The surface that this binder covers on its target, a DUF600 family protein from Pseudomonas, is mostly helical, with loops and short pieces of strand along its edge. It mixes hydrophobic side chains with charged and polar ones. The binder is an antibody Fv whose chains are called VH and VL, and numbering runs sequentially along each chain rather than following an antibody scheme.

Target sequence: MSTDQGIYQGLGEILSAIAPQQAQWVSVEVELSPTGDHAKLFYDYQTEGSEPQWFVPEPARVDHDIRLLLIKLRAYFAGNNLFEQGKPWTRCMIKLDLQTGKFAADFKYE

Starting design: VH: QVQLVQSGAEVKKPGASVKVSCKASGYTSNNYFINWVRQATGQGLEWMGWMNLKSGVTGYAQKFQGRVTMTRNTSISTAYMELSSLRSEDTAVYYCARIPDPYFPPDDDESSVWGQGTTVTVSS VL: QSVLTQPPSVSAAPGQKVTISCSGSSSNIDDYGVYWYQQLPGTAPKLLIYSNDQRPSGIPDRFSGSKSGTSATLGITGLQTGDEADYYCGTWGINITINYVFGGGTKLTVL

Predicted complex (target, then binder):
């Protein structure tokens, strides 16, 4: 298993663990600092018949582990010349479909 | 009350595969992860991986990566663990279990539940 | 680094106190906390302690847990012959993926 596949798998595992009951999907949007020493994390989910809602995962460890994995992912991008236009992404949106297990990642460059 | 009931004992030859089932009932928490743990006779507990019964997301221990596959049938609340390319050292009791996850600690009613175990014997 | 070390055996007389240690690292015990399991002969493991020092419902208070840095301790007071069992510590860890690790187990003999 490649290093980036393992990182995406780890992110999916975390999102699966924290997902509110009856959620159809769960997401995190992360603004990761240039060195990765801090991050702003925003969580959302949706249940059937309701609008998307934000939430804060109860254990503070969630933020720490996601930040750690994203530091590793950005290092993987750097080591493999995967950055668009040669500069690091600064935001990442991770979404997990809890009905299918499908995982999506989207990166923003500033 | 949450219960995990496993399929019966298996006898297999080296090189074969085994698929153990684990039916969950009484599920009332956000912790949908089913863990698989094995224990050879006279040995300690060995974590094999976990799978979210609701989403199908899996995580495998490095030792078993490439030989283990965890799947589910959500209509009957059943998790499966399949171990391929069996060897004699795979002879063990295989448990499915709910282990408190790192992000959603159990409440008092759902602290930990283990299946009864499935003995898999690999012999020529 | 992900290995949890326990003494292979401990013993004490009925009514006495015993402690069982579990040594790990900063990437597991220090970060994630420790779980303790009792496995009576011929049975599945049973959770005694979670999150270092929390007892599930139905576990008597003579079982206790603590953690300091990368080490954890299970304490059992008022030992009974029915406490004779294997005891395992366990914890989560993260490297590239989330994983779980058990200690090697400690056989408790009540003499």

All structures and binding effects here are computed, not measured, and may be mistaken. Each round tests a replacement in the template, meaning the best design up to that point.

## Round 1: VH Y103D

Q: What is VH Y103D predicted to do to binding?

A: It is predicted to impair binding. In the starting design, VH Y103 in CDR-H3 lies against target I14, A17, I18, R61, V62 and D65, and forms a hydrogen bond with D65. With aspartate there, the binder cannot be placed reliably on the target. A short, charged side chain probably leaves the hydrophobic residues uncovered, and it may also repel target D65. The starting design remains the template.

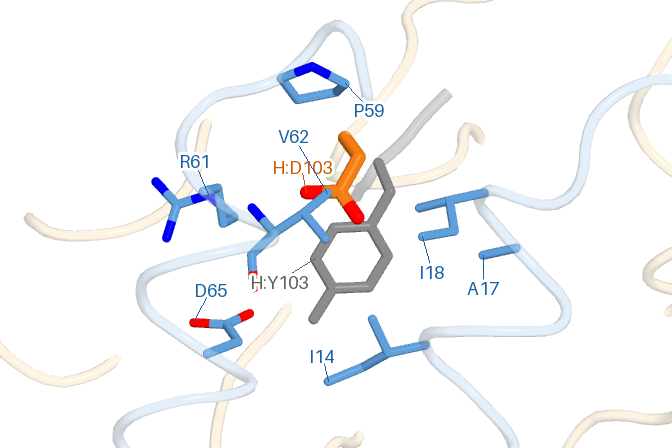
VH Y103D laid onto the template's pose, with the old side chain in gray, the new one in orange, and target residues including I14, A17, I18 and D65 in blue. Only one of the repeated predictions is pictured each time, with dashes for its possible hydrogen bonds; the text goes by what most predictions agree on, which may be fewer bonds.

## Round 2: VH N52D

Q: Good or bad for predicted binding: VH N52D?

A: Bad, so asparagine stays. VH N52 in CDR-H2 only grazes target S16, yet the aspartate variant has no dependable modelled position. So light a contact does not explain the result by itself. The two side chains are nearly the same size, which suggests that the cost comes from bringing a negative charge to the interface or losing the amide's ability to donate hydrogen bonds.

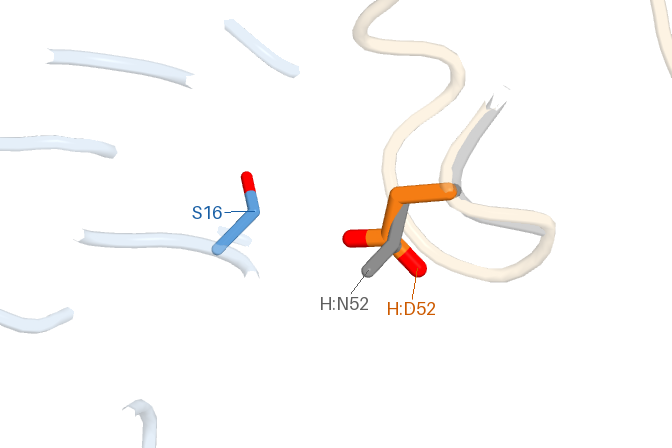
VH N52D laid onto the template's pose, with target S16.

## Round 3: VH Y103V

Q: Does VH Y103V weaken the modelled interaction with the target?

A: Yes, the predicted interaction weakens, and the replacement is dropped. Tyrosine spans the hydrophobic patch around target I14, I18 and V62 and reaches D65, whereas the valine variant gives no trustworthy arrangement from which to read contacts. Valine is uncharged, so charge is unlikely to be the whole explanation for aspartate's result. Both replacements give up the large ring and its hydroxyl.

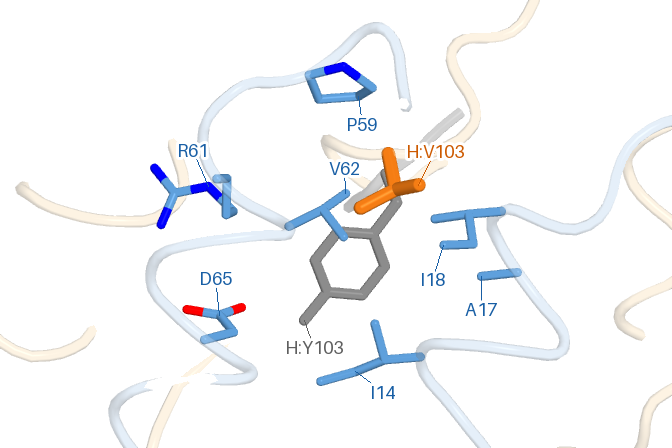
VH Y103V superimposed on the template's pose, among target I14, I18, V62 and D65.

## Round 4: VL I98Y

Q: After VL I98Y, is the binder expected to attach better than before?

A: No, it is expected to attach less well. VL I98 in CDR-L3 rests against target E13 and I14, and its backbone forms a hydrogen bond with E13. The tyrosine variant's placement is too uncertain to say what becomes of these contacts. A plausible reading is that the long, rigid ring crowds a space suited to a smaller aliphatic side chain. The template keeps isoleucine.

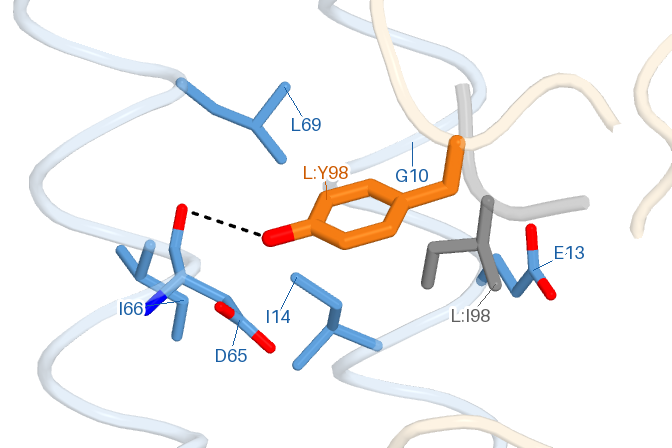
VL I98Y with target G10, E13, I14, D65, I66 and L69.

## Round 5: VH Y103I

Q: Is the VH Y103I variant a predicted improvement over the template?

A: No, it is a step backward in predicted binding, and tyrosine stays. The template's ring contacts and hydrogen bond to target D65 again give way to a complex that cannot be modelled with confidence. Isoleucine offers more hydrophobic surface than valine, but that appears insufficient. The site seems to call for tyrosine's reach, flat shape or polar tip as well.

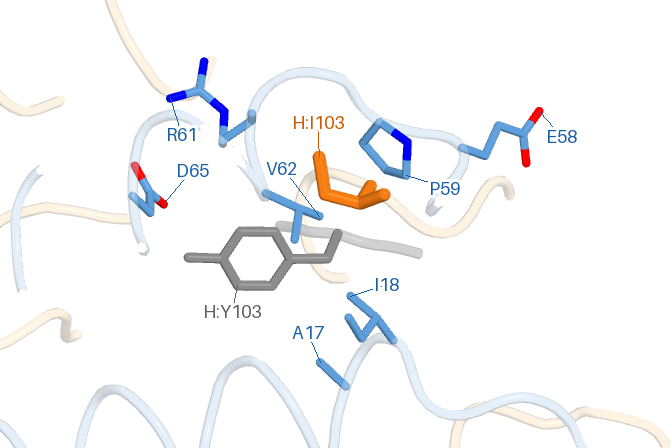
VH Y103I laid onto the template's pose, near target A17, I18, R61, V62 and D65.

## Round 6: VL D31G

Q: How does VL D31G affect computed binding?

A: It greatly enhances predicted binding, and this variant becomes the template. VL D31 in CDR-L1 forms a backbone hydrogen bond with target R61, while glycine only brushes that residue. Elsewhere, VL T97 gains contact with target E13, VH F33 loses contact with target S16, and VH V57 loses contact with target E13 and L96.

These changes do not readily explain so large a gain. Glycine may let the loop adopt a more comfortable backbone shape, or removing a negative charge may help against a surface that carries the acidic target residues E13 and D65.

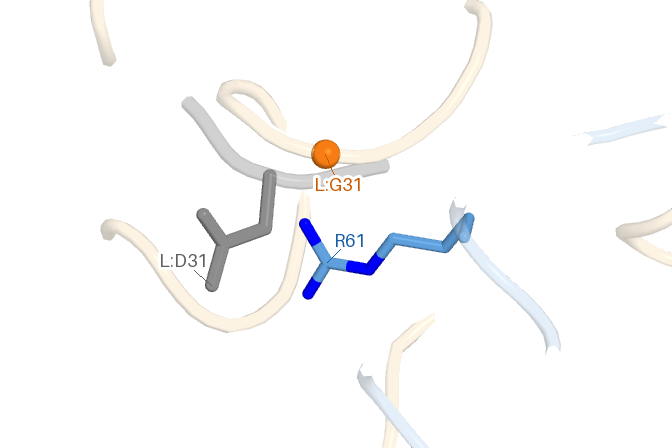
VL D31G beside target R61.

## Round 7: VL I94L

Q: Is VL I94L good or bad for predicted binding?

A: Good, and it joins VL D31G in the template. Before the replacement, VL I94 in CDR-L3 touches target I14 and D65. Leucine instead meets target D65 and L69. The two side chains have the same size and similar hydrophobicity, so the benefit probably comes from shape: branching farther from the backbone may fit better against this target helix.

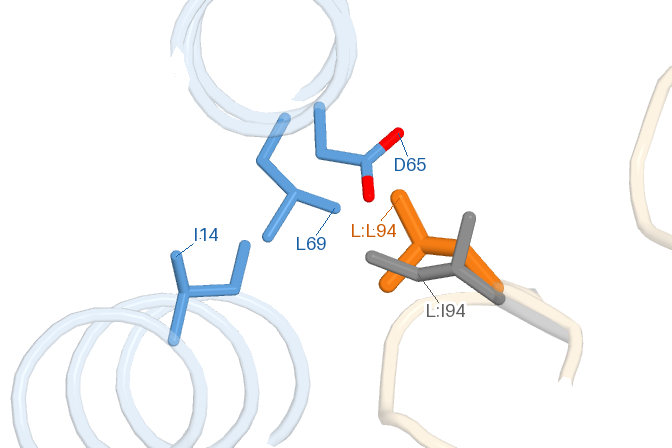
VL I94L with target I14, D65 and L69.

## Round 8: VH G56P

Q: Does VH G56P weaken the predicted interaction?

A: No, the modelled interaction tightens, and proline is carried forward. VH G56 in CDR-H2 has no consistent contact with the target, whereas proline settles against target Q99, T100 and G101, where a loop runs into a strand. Nearby, VH K54 gains a hydrogen bond to the backbone of target A17, and VH V57 regains contact with target E13 and L96. Proline likely helps both by supplying contact surface and by stiffening CDR-H2 in a suitable shape.

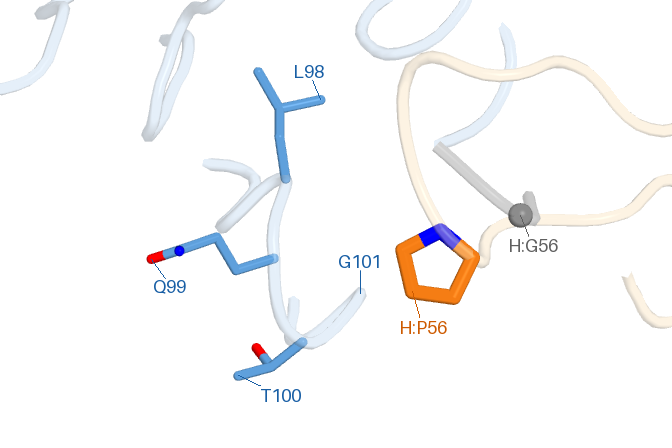
VH G56P alongside target L98, Q99, T100 and G101.

## Round 9: VH N31Q

Q: Would you expect the binder to attach better after VH N31Q?

A: No, it is predicted to attach about as before. VH N31 in CDR-H1 makes only glancing contact with target Q21, and glutamine does the same. Lengthening the amide side chain apparently finds nothing more to hold at this edge of the interface. The template is unchanged.

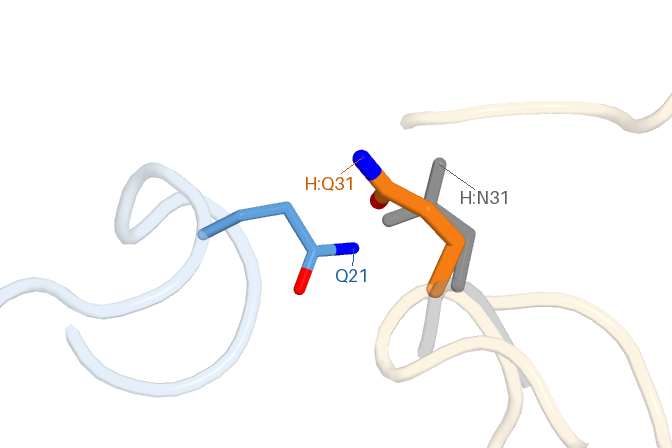
VH N31Q next to target Q21.

## Round 10: VL I98L

Q: Does the VL I98L variant improve on the template's predicted binding?

A: No, it is on par and is not adopted. Leucine preserves both the backbone hydrogen bond to target E13 and the packing against E13 and I14. Taken with the tyrosine result, this suggests that the position accepts a medium aliphatic side chain with either branching pattern more readily than a bulky aromatic one.

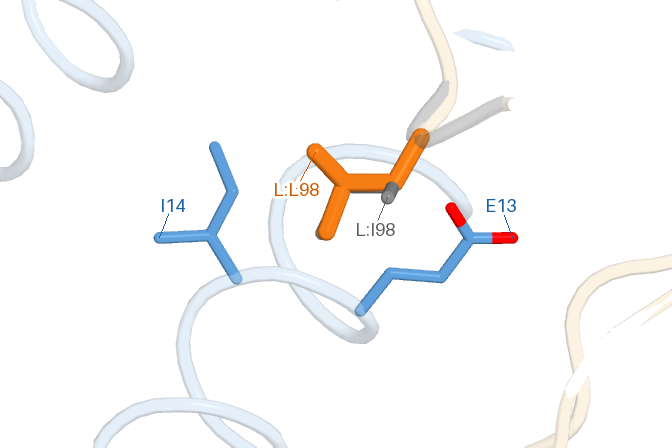
VL I98L with target E13 and I14.

## Round 11: VH G59R

Q: What does VH G59R do to modelled binding?

A: It leaves predicted binding about the same, so glycine stays. VH G59 in CDR-H2 scarcely reaches target E13, while arginine lies against it. VH N52 also gains packing against target S16, but hydrogen bonds from VH S55 to target S16 and from the VL S26 backbone to target R61 disappear. Although arginine and glutamate carry opposite charges, no salt bridge appears, and the gains and losses may simply cancel.

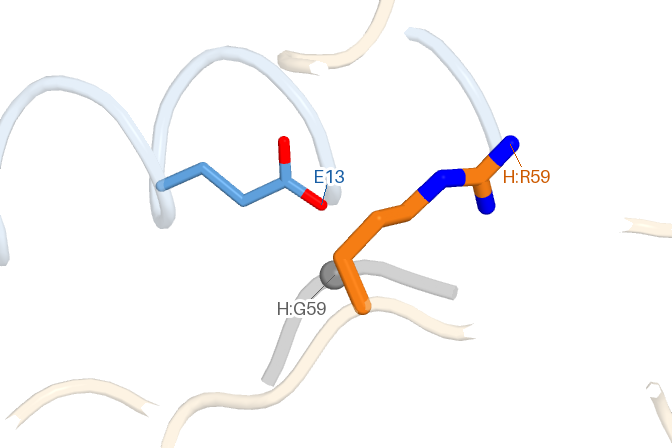
VH G59R beside target E13.

## Round 12: VL I96Y

Q: Good or bad for computed binding: VL I96Y?

A: Neither, and the template keeps isoleucine. VL I96 in CDR-L3 contacts target G6, I7 and K72. Tyrosine retains I7 and K72 and trades G6 for T3, while the backbone hydrogen bond from VL S26 to target R61 is lost. Unlike VL position 98, this spot seems to have room for a ring, though the extra bulk brings no predicted benefit.

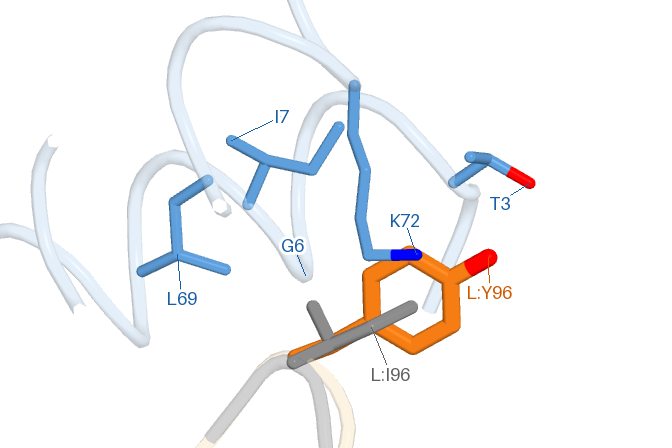
VL I96Y among target T3, G6, I7, L69 and K72.

## Round 13: VH Y103H

Q: Is VH Y103H predicted to weaken the interaction?

A: Yes, the modelled interaction weakens, and tyrosine is retained. Histidine keeps the hydrogen bond to target D65 and the contacts with I14, R61, V62 and D65. It also touches and hydrogen-bonds to target E13, but it loses A17 and I18, and the binder shifts on the target.

In the new position, the VH Y60 backbone bonds to target Q9 and VH P106 meets target P59. However, VH D101 comes close to the like-charged target E13, VH N52 loses its hydrogen bond to target S16, and VH K54 loses its bonds to the backbone of target A17 and A19. Bonding to D65 therefore seems insufficient alone. As with aspartate, valine and isoleucine, the likely shortfall is a failure to cover the hydrophobic patch as tyrosine does.

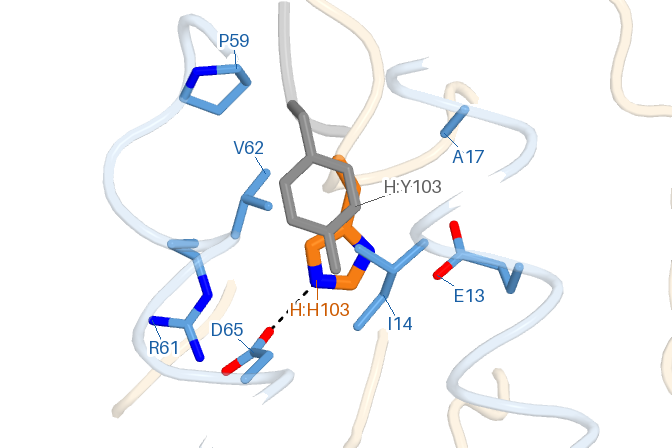
VH Y103H with target E13, I14, A17, R61, V62 and D65.

## Round 14: VH S55A

Q: Can you say whether the modelled binder attaches better after VH S55A?

A: It is expected to attach about as before, so serine stays. VH S55 in CDR-H2 forms a hydrogen bond with target S16 and touches target L98. Alanine, lacking the hydroxyl, keeps only the L98 contact. Meanwhile, VH N52 gains packing against target S16, and VH V57 loses contact with target L96. The serine's hydrogen bond appears dispensable, perhaps because water can satisfy the same groups.

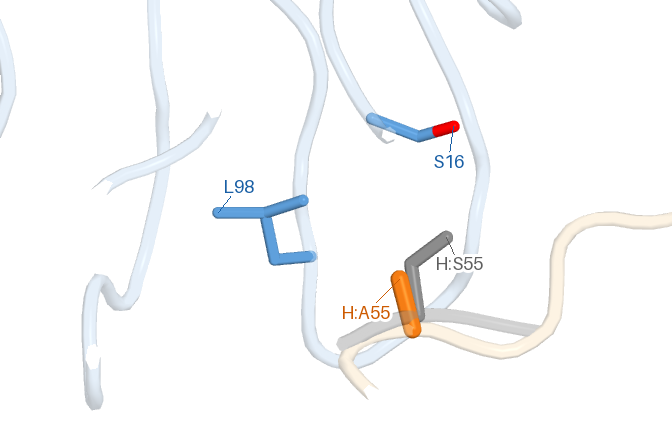
VH S55A with target S16 and L98.

## Round 15: VH F33W

Q: Is the VH F33W variant an improvement over the template?

A: No, its predicted binding is on par, and it is not carried forward. Phenylalanine and tryptophan at this CDR-H1 position both rest against target A17. The larger ring reaches no new partner, and VH D101 loses its own contact with target A17. The small alanine side chain may simply offer little more surface to cover.

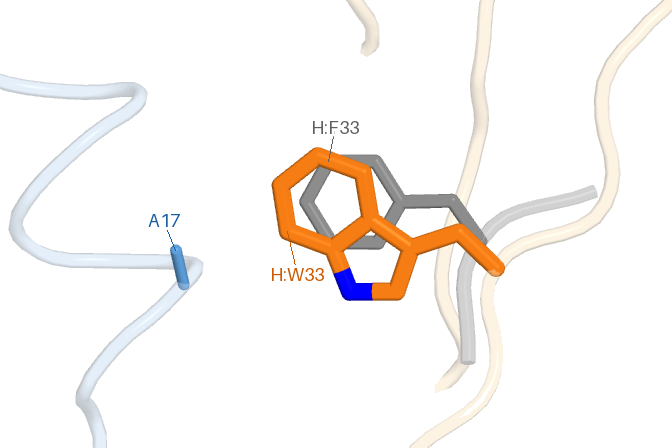
VH F33W next to target A17.

## Round 16: VH N30T

Q: What effect is VH N30T expected to have on binding?

A: It leaves predicted binding essentially unchanged, and the template stands. VH N30 in CDR-H1 both lies against target Q21 and forms a hydrogen bond with it. Threonine gives up the packing but keeps a hydrogen bond, which suggests that either small polar side chain serves here.

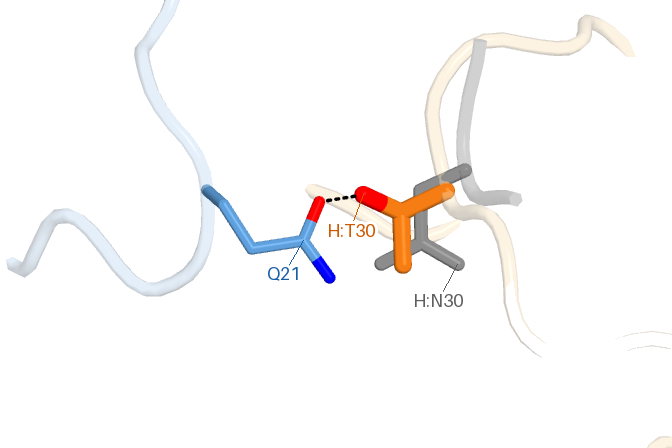
VH N30T beside target Q21.

## The resulting design

The best design overall carries VL D31G + VL I94L + VH G56P. It is predicted to bind far better than the starting design, and its interface is modelled with confidence.

Final sequence: VH: QVQLVQSGAEVKKPGASVKVSCKASGYTSNNYFINWVRQATGQGLEWMGWMNLKSPVTGYAQKFQGRVTMTRNTSISTAYMELSSLRSEDTAVYYCARIPDPYFPPDDDESSVWGQGTTVTVSS VL: QSVLTQPPSVSAAPGQKVTISCSGSSSNIDGYGVYWYQQLPGTAPKLLIYSNDQRPSGIPDRFSGSKSGTSATLGITGLQTGDEADYYCGTWGLNITINYVFGGGTKLTVL

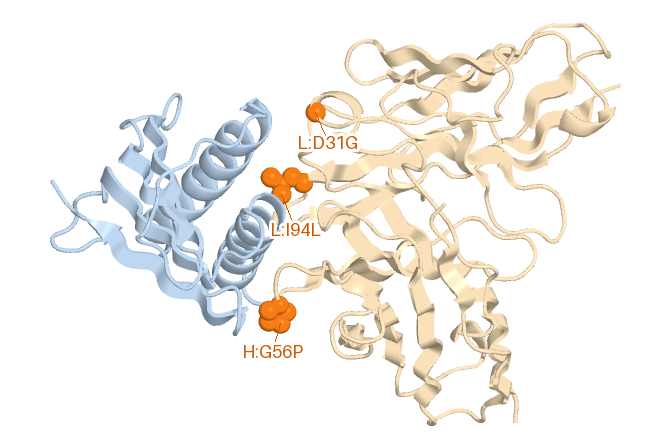
The whole final complex, with the target in pale blue, the binder in pale orange, and the side chains that differ from the start as orange spheres.

## What this target wants

The predictions favor tyrosine at VH 103, where it covers target I14, A17, I18, R61 and V62 and hydrogen-bonds to D65. VL Y32 also engages target R61 and D65, though no round tests it. In CDR-L3, they favor medium aliphatic side chains: leucine at VL 94 against target D65 and L69, and isoleucine or leucine at VL 98 against target E13 and I14.

Loop shape appears to matter too. Glycine in place of aspartate at VL 31 gives the largest predicted gain, while proline at VH 56 extends the contact along target Q99 to G101. The other tested positions are more forgiving, with the replacements at VH 30, 31, 33, 55 and 59 and at VL 96 making little predicted difference.

The predictions argue against smaller side chains at VH 103, whether charged, polar or hydrophobic, against aspartate at VH 52 beside target S16, and against a ring as bulky as tyrosine's at VL 98.